# Mutations in a minibinder designed against a bacterial nucleotidyltransferase

Target, a bacterial nucleotidyltransferase: MKRQEVLHTLVQHRHELAEMKVRSLAIFGSVARDEAVASSDVDVLVEFDEQAQVGLFHLIGVKQYLENLLHCTVDLGTPDTLREPIRTQALKESIRVA

Starting binder: SEYLNYVDAFVKWFDKQVKKIRKLAEDEEDKKELESIIKKYKEAMAILDKLSEEEADKILWEIFKEFFYLTKEVEAKNQ

Structure prediction before any mutation:
Amino acid sequence: MKRQEVLHTLVQHRHELAEMKVRSLAIFGSVARDEAVASSDVDVLVEFDEQAQVGLFHLIGVKQYLENLLHCTVDLGTPDTLREPIRTQALKESIRVA
Amino acid sequence: SEYLNYVDAFVKWFDKQVKKIRKLAEDEEDKKELESIIKKYKEAMAILDKLSEEEADKILWEIFKEFFYLTKEVEAKNQ
Repeated sequence: MKRQEVLHTLVQHRHELAEMKVRSLAIFGSVARDEAVASSDVDVLVEFDEQAQVGLFHLIGVKQYLENLLHCTVDLGTPDTLREPIRTQALKESIRVA
Repeated sequence: SEYLNYVDAFVKWFDKQVKKIRKLAEDEEDKKELESIIKKYKEAMAILDKLSEEEADKILWEIFKEFFYLTKEVEAKNQ
């Protein structure tokens, strides 16, 4: 799936993501660099509302929603899942959707 | 049973990531970290039926975070 197709789809569904407690969402990796092929995973960083008590199972629910929406595998993480130097590289190339 | 569906999804994700990292990892430190994560996972699975859903979510979350980072680190080294 191409970068612009991913971004457009995610923007169209931002209210549904907010209902799942998503405060912000960004893509990174090969899709964000516009280097993805048809079989590429979509790398996504999500931040949840501060008051939300979300854990792994809620994250998996959002991951599954995104995979159904995009029809491809989504690698979904949060800022806590990244350490340096990967965190800085991911944030540098990331494209925020909402 | 949403709980069981989420645990199943995590188990499938974990197994896929193990296969991926075993193919890609070259660094001995990354291989050691993979084995440490597998050990934590096996320990958690062995007691999973004795944990509340909240306890399981927290323990598996920590394992997920460690493995997600290792995966991105290994992928970056293969770029």

All structures and binding effects described here were predicted by computation, and none was measured.

Variant 1. The starting binder, the first baseline, received A76V in its third helix, where the alanine only grazed target I86. The predicted effect on binding was neutral, and the baseline stood. The valine packed against I86, and binder K72 added packing against target D75, but these contacts apparently contributed little.

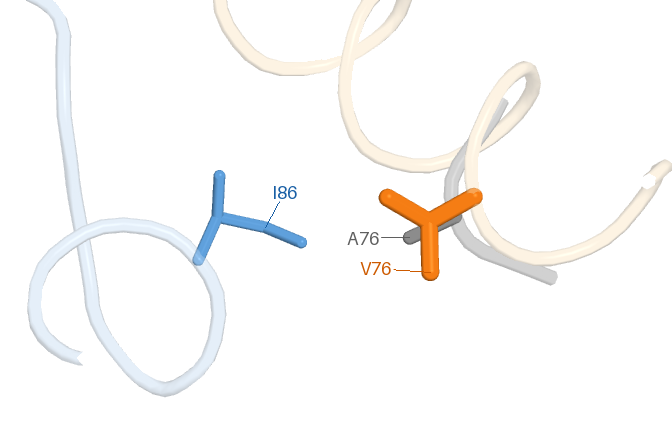
The A76V site beside target I86, with the old side chain gray, the new one orange and the target's residues blue. Throughout, dashed lines are the polar contacts of just the one model drawn; a bond that most other predictions lack is treated as absent in the text.

Variant 2. D57W replaced a helix 3 aspartate that lay against target G55, L56 and F57 and hydrogen-bonded to the backbone of the latter two. The model suggested that the mutation severely hindered recognition, and it was dropped. Tryptophan touched the same residues without the hydrogen bonds, and binder Y69 lost its packing on target L82. The exposed backbone probably needed a hydrogen-bond acceptor, which an indole ring could not supply.

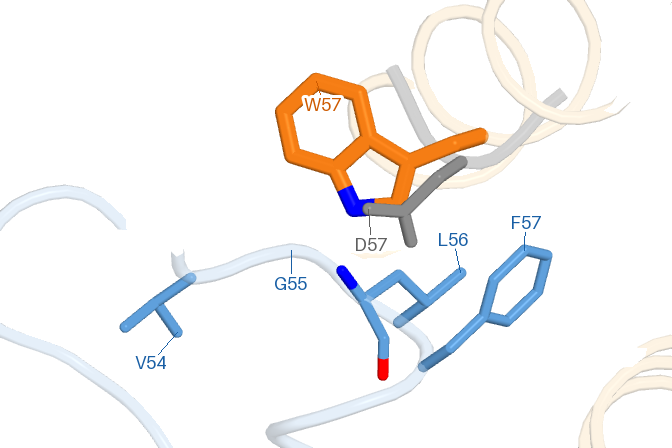
D57W with target V54, G55, L56 and F57.

Variant 3. D57Q put an amide in place of the same backbone-binding aspartate. After this mutation the computed affinity was about the same, leaving the baseline unchanged. Glutamine preserved both the packing and the hydrogen bonds to target L56 and F57. This implied that an accepting oxygen mattered here, whereas a negative charge was not essential.

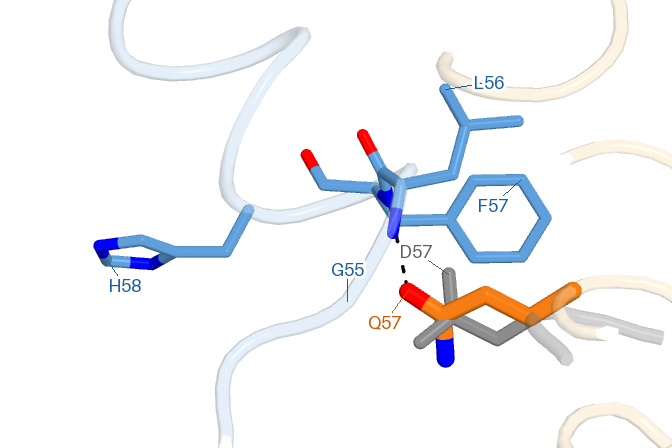
D57Q with target G55, L56, F57 and H58.

Variant 4. A9H+D57L altered a helix 1 alanine that lightly touched target I60 and Q64, together with the aspartate bonded to the target backbone. Against the baseline, the variant lost heavily on predicted affinity and was discarded. No reliable bound arrangement emerged, so new contacts could not be assigned. Leucine's inability to accept hydrogen bonds was a plausible cause, although the histidine might also have contributed.

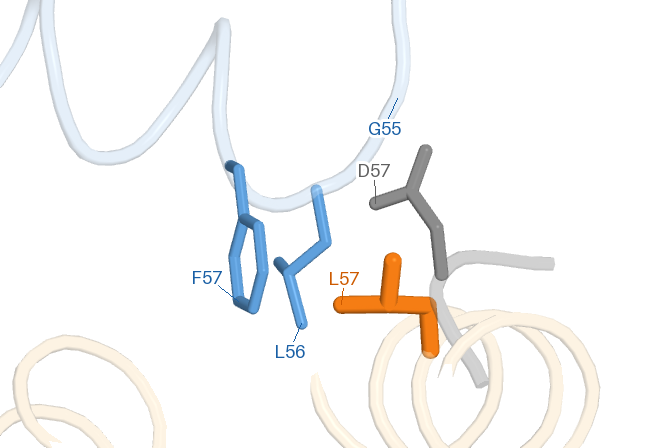
The D57L mutation with target G55, L56 and F57.

Variant 5. Y6D+K16Y changed two helix 1 residues: the tyrosine had packed on target F57, I60 and G61, while the lysine had brushed target T73. With these mutations, affinity was expected to stay roughly level, and neither was kept. Binder D6 retained only the F57 contact, Y16 grazed target D41, and K72 gained packing on target D75. The ring at position 6 seemed dispensable, unless the other changes had offset its removal.

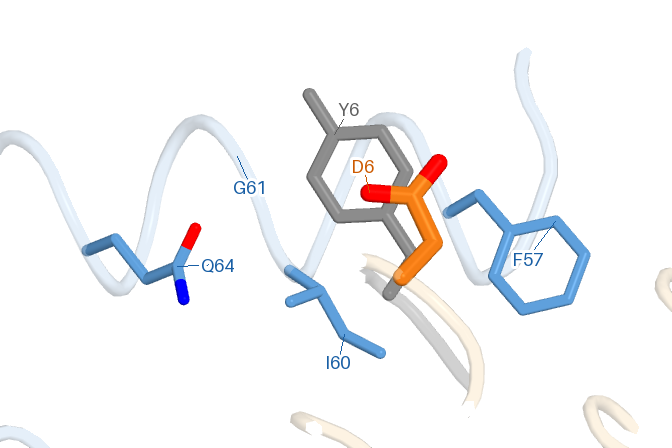
The Y6D mutation with target F57, I60, G61 and Q64.

Variant 6. Y6K+A76G replaced that same tyrosine and the alanine near target I86. The computed verdict was a loss, and the baseline remained. Binder K6 touched only target F57, and G76 made no lasting contact. Since aspartate had been tolerated with the same reduced packing, the lysine's positive charge or glycine's tendency to weaken a helix might have been responsible; the pair did not distinguish them.

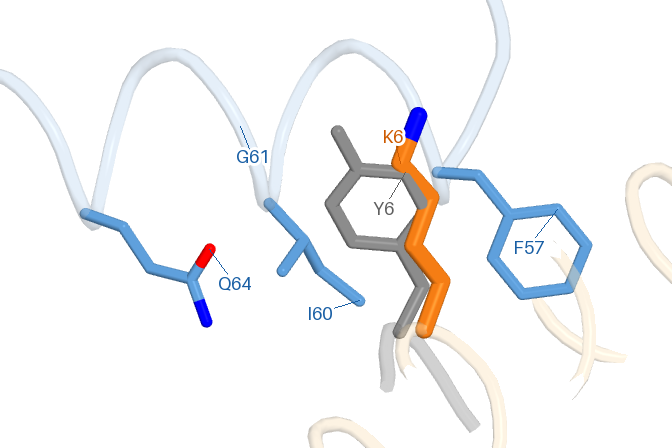
The Y6K mutation with target F57, I60, G61 and Q64.

Variant 7. E2L+E54A removed glutamates from helices 1 and 3, neither in sustained contact with the target. The model suggested that recognition was essentially unaffected, and the pair was not adopted. The replacements also stayed clear of the target. Elsewhere, binder K65 formed a salt bridge with target D80 while binder E33 lost one with target R83, an exchange of apparently little consequence.

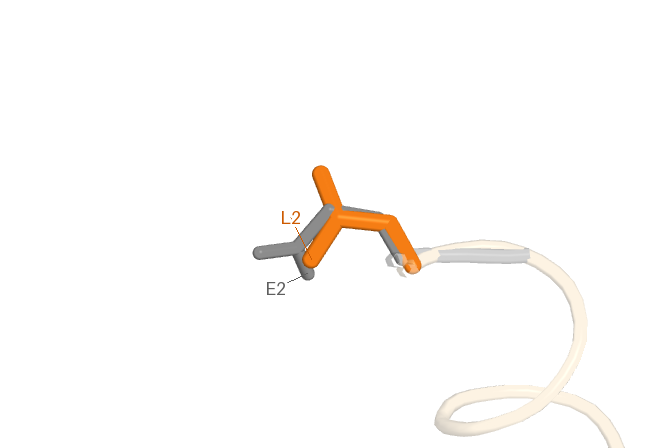
The E2L mutation, with no target residue near enough to be drawn.

Variant 8. E33S shortened the helix 2 glutamate that formed the salt bridge with target R83. Predicted affinity afterwards was much the same, so the baseline was retained. Serine had no persistent contact with the target. The bridge was therefore probably worth little, as is common for ion pairs that compete with surrounding water.

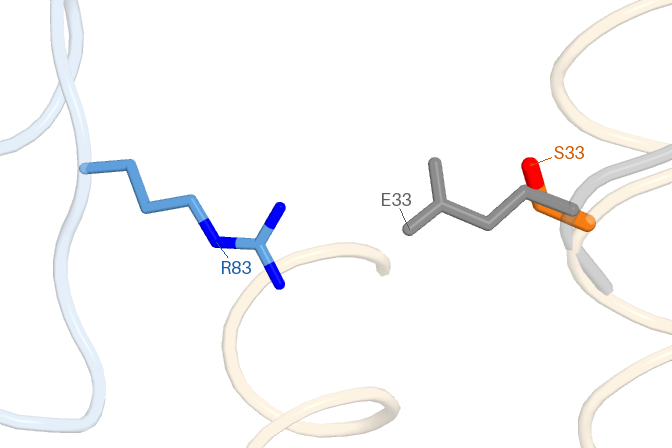
E33S with target R83.

Variant 9. V7A trimmed a helix 1 valine that rested against target F57. The variant fell behind the baseline on predicted affinity and was set aside. Alanine scarcely reached the phenyl ring. The valine's methyl groups had probably helped bury this hydrophobic side chain, which was also flanked by binder Y3, Y6 and L60.

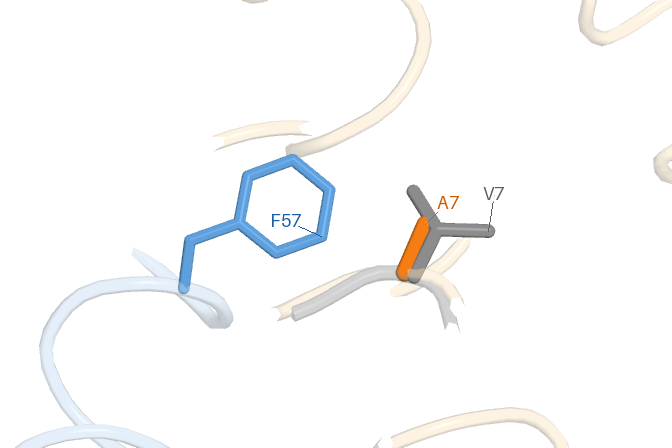
V7A with target F57.

Variant 10. W13I exchanged a helix 1 tryptophan that made only glancing contact with target K63. With this mutation, affinity was expected to increase, and the variant became the baseline. Isoleucine packed on target I60 and K63, and binder F10 now reached I60 too. The compact, branched side chain seemingly fitted this part of the target helix better than the broad indole, giving more hydrophobic contact with a smaller residue.

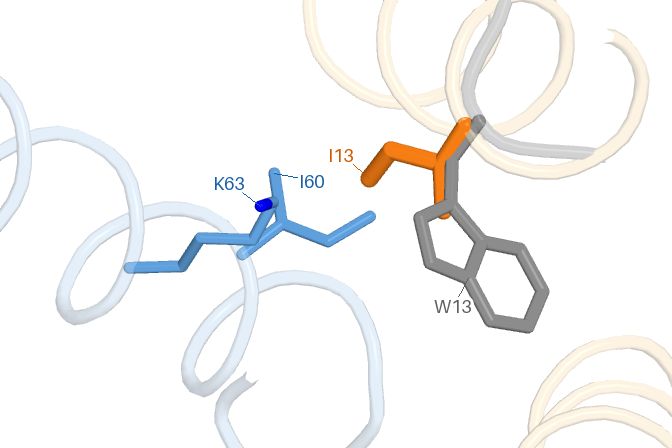
W13I with target I60 and K63.

Variant 11. L60F, made on the W13I baseline, enlarged a helix 3 leucine that packed on target F57. The predicted result was a loss, and leucine was kept. Phenylalanine touched target L56 as well as F57, so the contacts alone did not explain the decline. A rigid ring may have been harder to accommodate in this closely packed region.

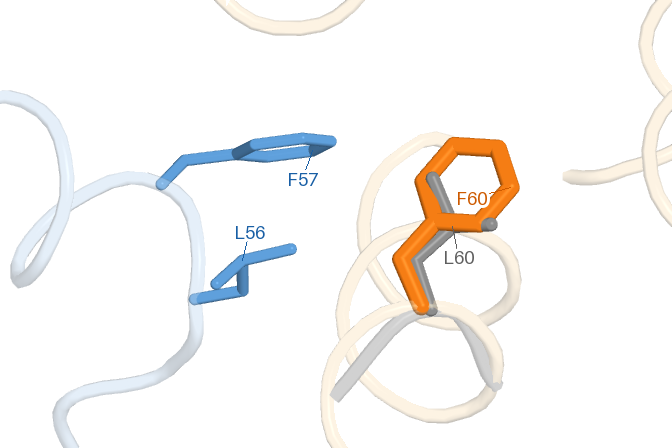
L60F with target L56 and F57.

Variant 12. A56V+F64V changed two helix 3 residues, an alanine skimming target F57 and a phenylalanine packed against target L56, L59 and T81. The model suggested that the pair strongly impaired recognition, and it was rejected. Binder V56 still only skimmed F57, while V64 kept just L56. Binder L60 gained contact with target L56, and binder Y6 lost target G61. A gap left by the missing ring was the likeliest cause, though neither mutation was examined alone.

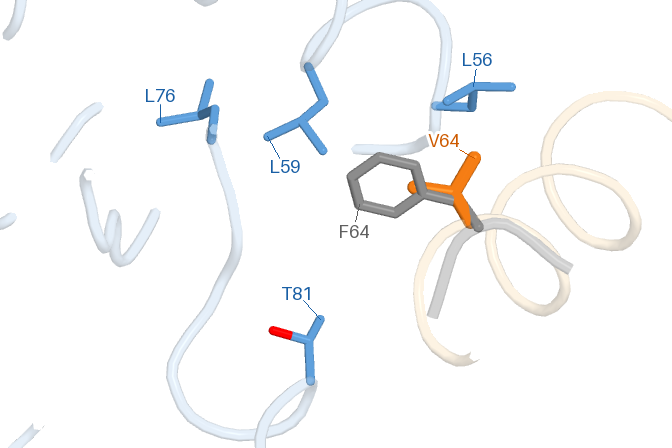
The F64V mutation with target L56, L59, L76 and T81.

Variant 13. F68T replaced a helix 3 phenylalanine that lay across target strand residues D75, L76 and G77 and reached T81 and L82. After the mutation, computed affinity was far lower, and the baseline held. Threonine retained only T81, and binder Y69 lost its packing on target I86. Having no side chain, target G77 probably offered a flat surface that a ring could cover and a short polar residue could not.

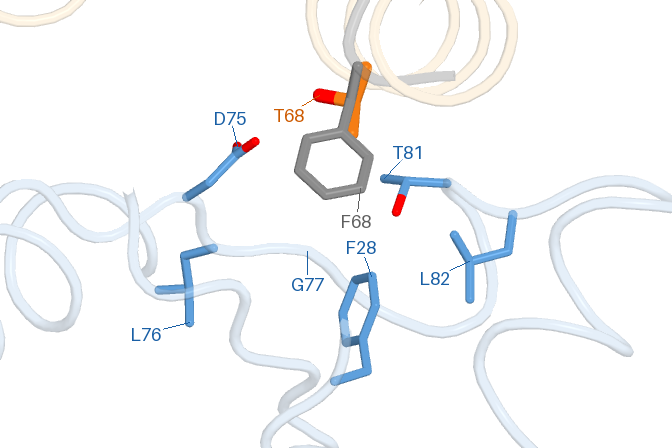
F68T with target F28, D75, L76, G77, T81 and L82.

Variant 14. Y6D+D57E replaced the tyrosine on target F57, I60 and G61 and lengthened the aspartate bonded to the backbone of target L56 and F57. Against the baseline, this variant won on predicted affinity, and both mutations were carried forward alongside W13I. Binder E57 kept the packing and hydrogen bonds, D6 touched only target F57, and V7 no longer packed on that ring. The contacts did not account for the gain. Glutamate's reach might have improved the bonding geometry, but neither mutation could be credited separately.

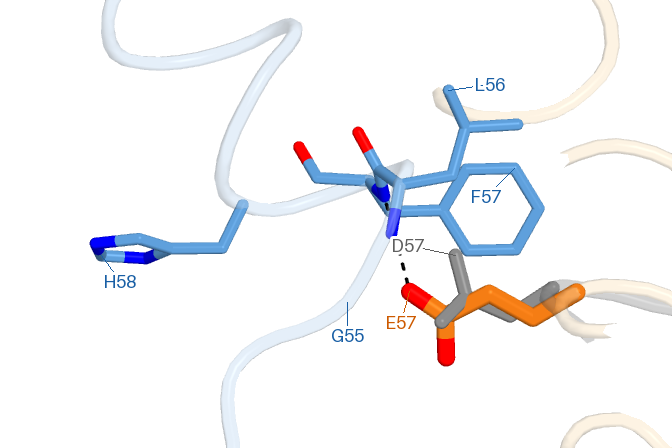
The D57E mutation with target G55, L56, F57 and H58.

Variant 15. E73L, made on the Y6D+W13I+D57E baseline, replaced a helix 3 glutamate that marginally touched target I86. Affinity was expected to stay about where it was, and the mutation was not retained. Leucine did pack on I86. As with A76V, extra hydrophobic contact at this edge of the site seemed to offer little.

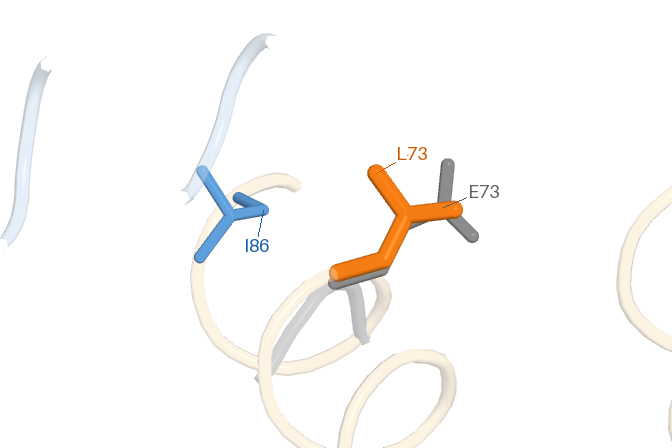
E73L with target I86.

Variant 16. F68T+E73N combined replacement of the ring over target D75, L76, G77, T81 and L82 with a change to the glutamate near target I86. The computed verdict was a large loss, and the baseline stayed. Binder T68 hardly touched target T81, and N73 remained in faint contact with I86. F68T alone had been similarly damaging on the earlier baseline, so it probably accounted for most of the effect.

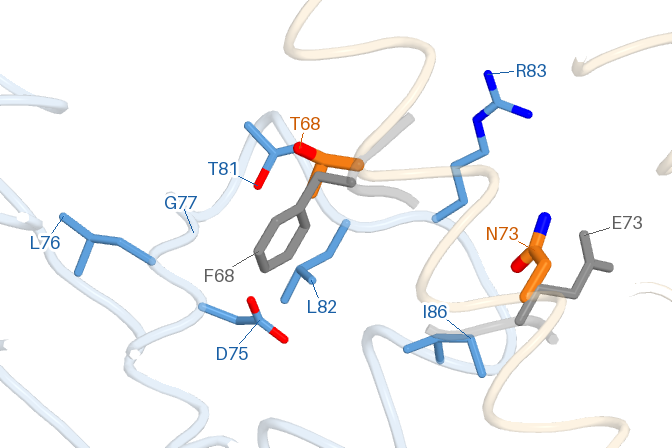
F68T+E73N with target D75, L76, G77, T81, L82, R83 and I86.

Variant 17. F10V+Y69H altered a helix 1 phenylalanine on target L56 and I60, and a helix 3 tyrosine that packed on target L82, R83 and I86 and hydrogen-bonded to the E84 backbone. The model suggested little change in recognition, so the baseline was kept. Binder V10 touched target L56, F57 and I60. Binder H69 packed on target R83 and I86 and hydrogen-bonded to R83, including its backbone. Binder K72 gained target L82, while binder L60 and F64 lost target F57 and T81, respectively. These gains and losses may have balanced.

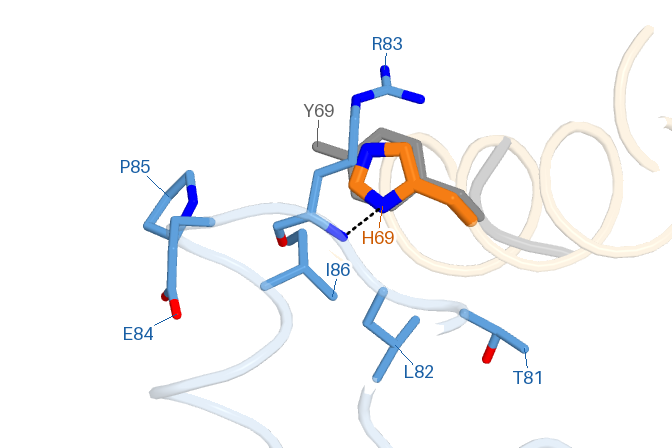
The Y69H mutation with target T81, L82, R83, E84, P85 and I86.

Variant 18. E57F+K72Y replaced the glutamate bonded to the target backbone and a helix 3 lysine that formed salt bridges with target D43 and D75. Predicted affinity afterwards was much lower, and the variant was discarded. The binder could not be placed on the target with confidence. Phenylalanine could not accept the backbone hydrogen bonds, and tyrosine lacked the charge for the bridges, so either mutation or both might have caused the loss.

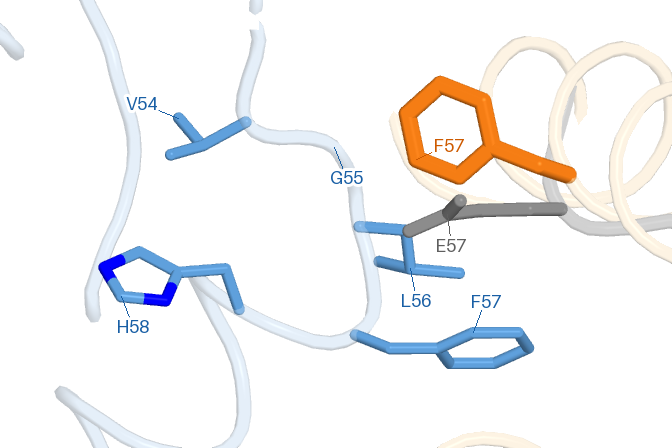
The E57F mutation, laid onto the earlier design's pose, with target V54, G55, L56, F57 and H58.

The best design overall was variant 14, carrying Y6D+W13I+D57E. It was predicted to bind better than the starting binder, and its interface was modelled with confidence.

Final binder: SEYLNDVDAFVKIFDKQVKKIRKLAEDEEDKKELESIIKKYKEAMAILDKLSEEEAEKILWEIFKEFFYLTKEVEAKNQ

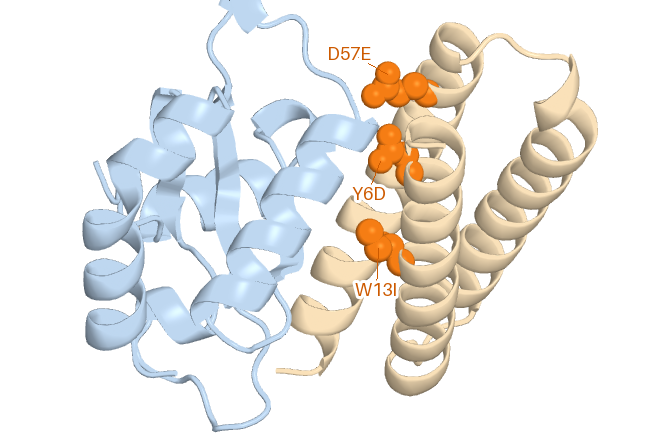
The whole final complex, with the target pale blue, the binder pale orange and the side chains that differ from the start shown as orange spheres.

The predictions favored a hydrogen-bond acceptor at binder position 57, facing the backbone of target L56 and F57. Aspartate, glutamine and glutamate all served, whereas every variant with a hydrophobic residue there fared far worse. They also favored a large ring at binder position 68 over target G77 and, less certainly, at position 64 against target L56, L59 and T81, where the unchanged binder W61 also packed. Along the target helix, aliphatic side chains suited the binder: isoleucine rather than tryptophan at 13, leucine rather than phenylalanine at 60, and valine rather than alanine at 7, at least in the starting design.

In the final model, binder K20 and K72 met the acidic patch of target D41, D43 and D75, and binder K16 hydrogen-bonded to target T73, although none was tested alone. Binder E75 sat near the same acids, a possible repulsion left unexamined. Extra packing on target I86 brought no predicted benefit, and the salt bridge to target R83 was dispensable. The changes to avoid, on these predictions, were chiefly removing the acceptor at binder position 57 and shrinking the central rings of helix 3.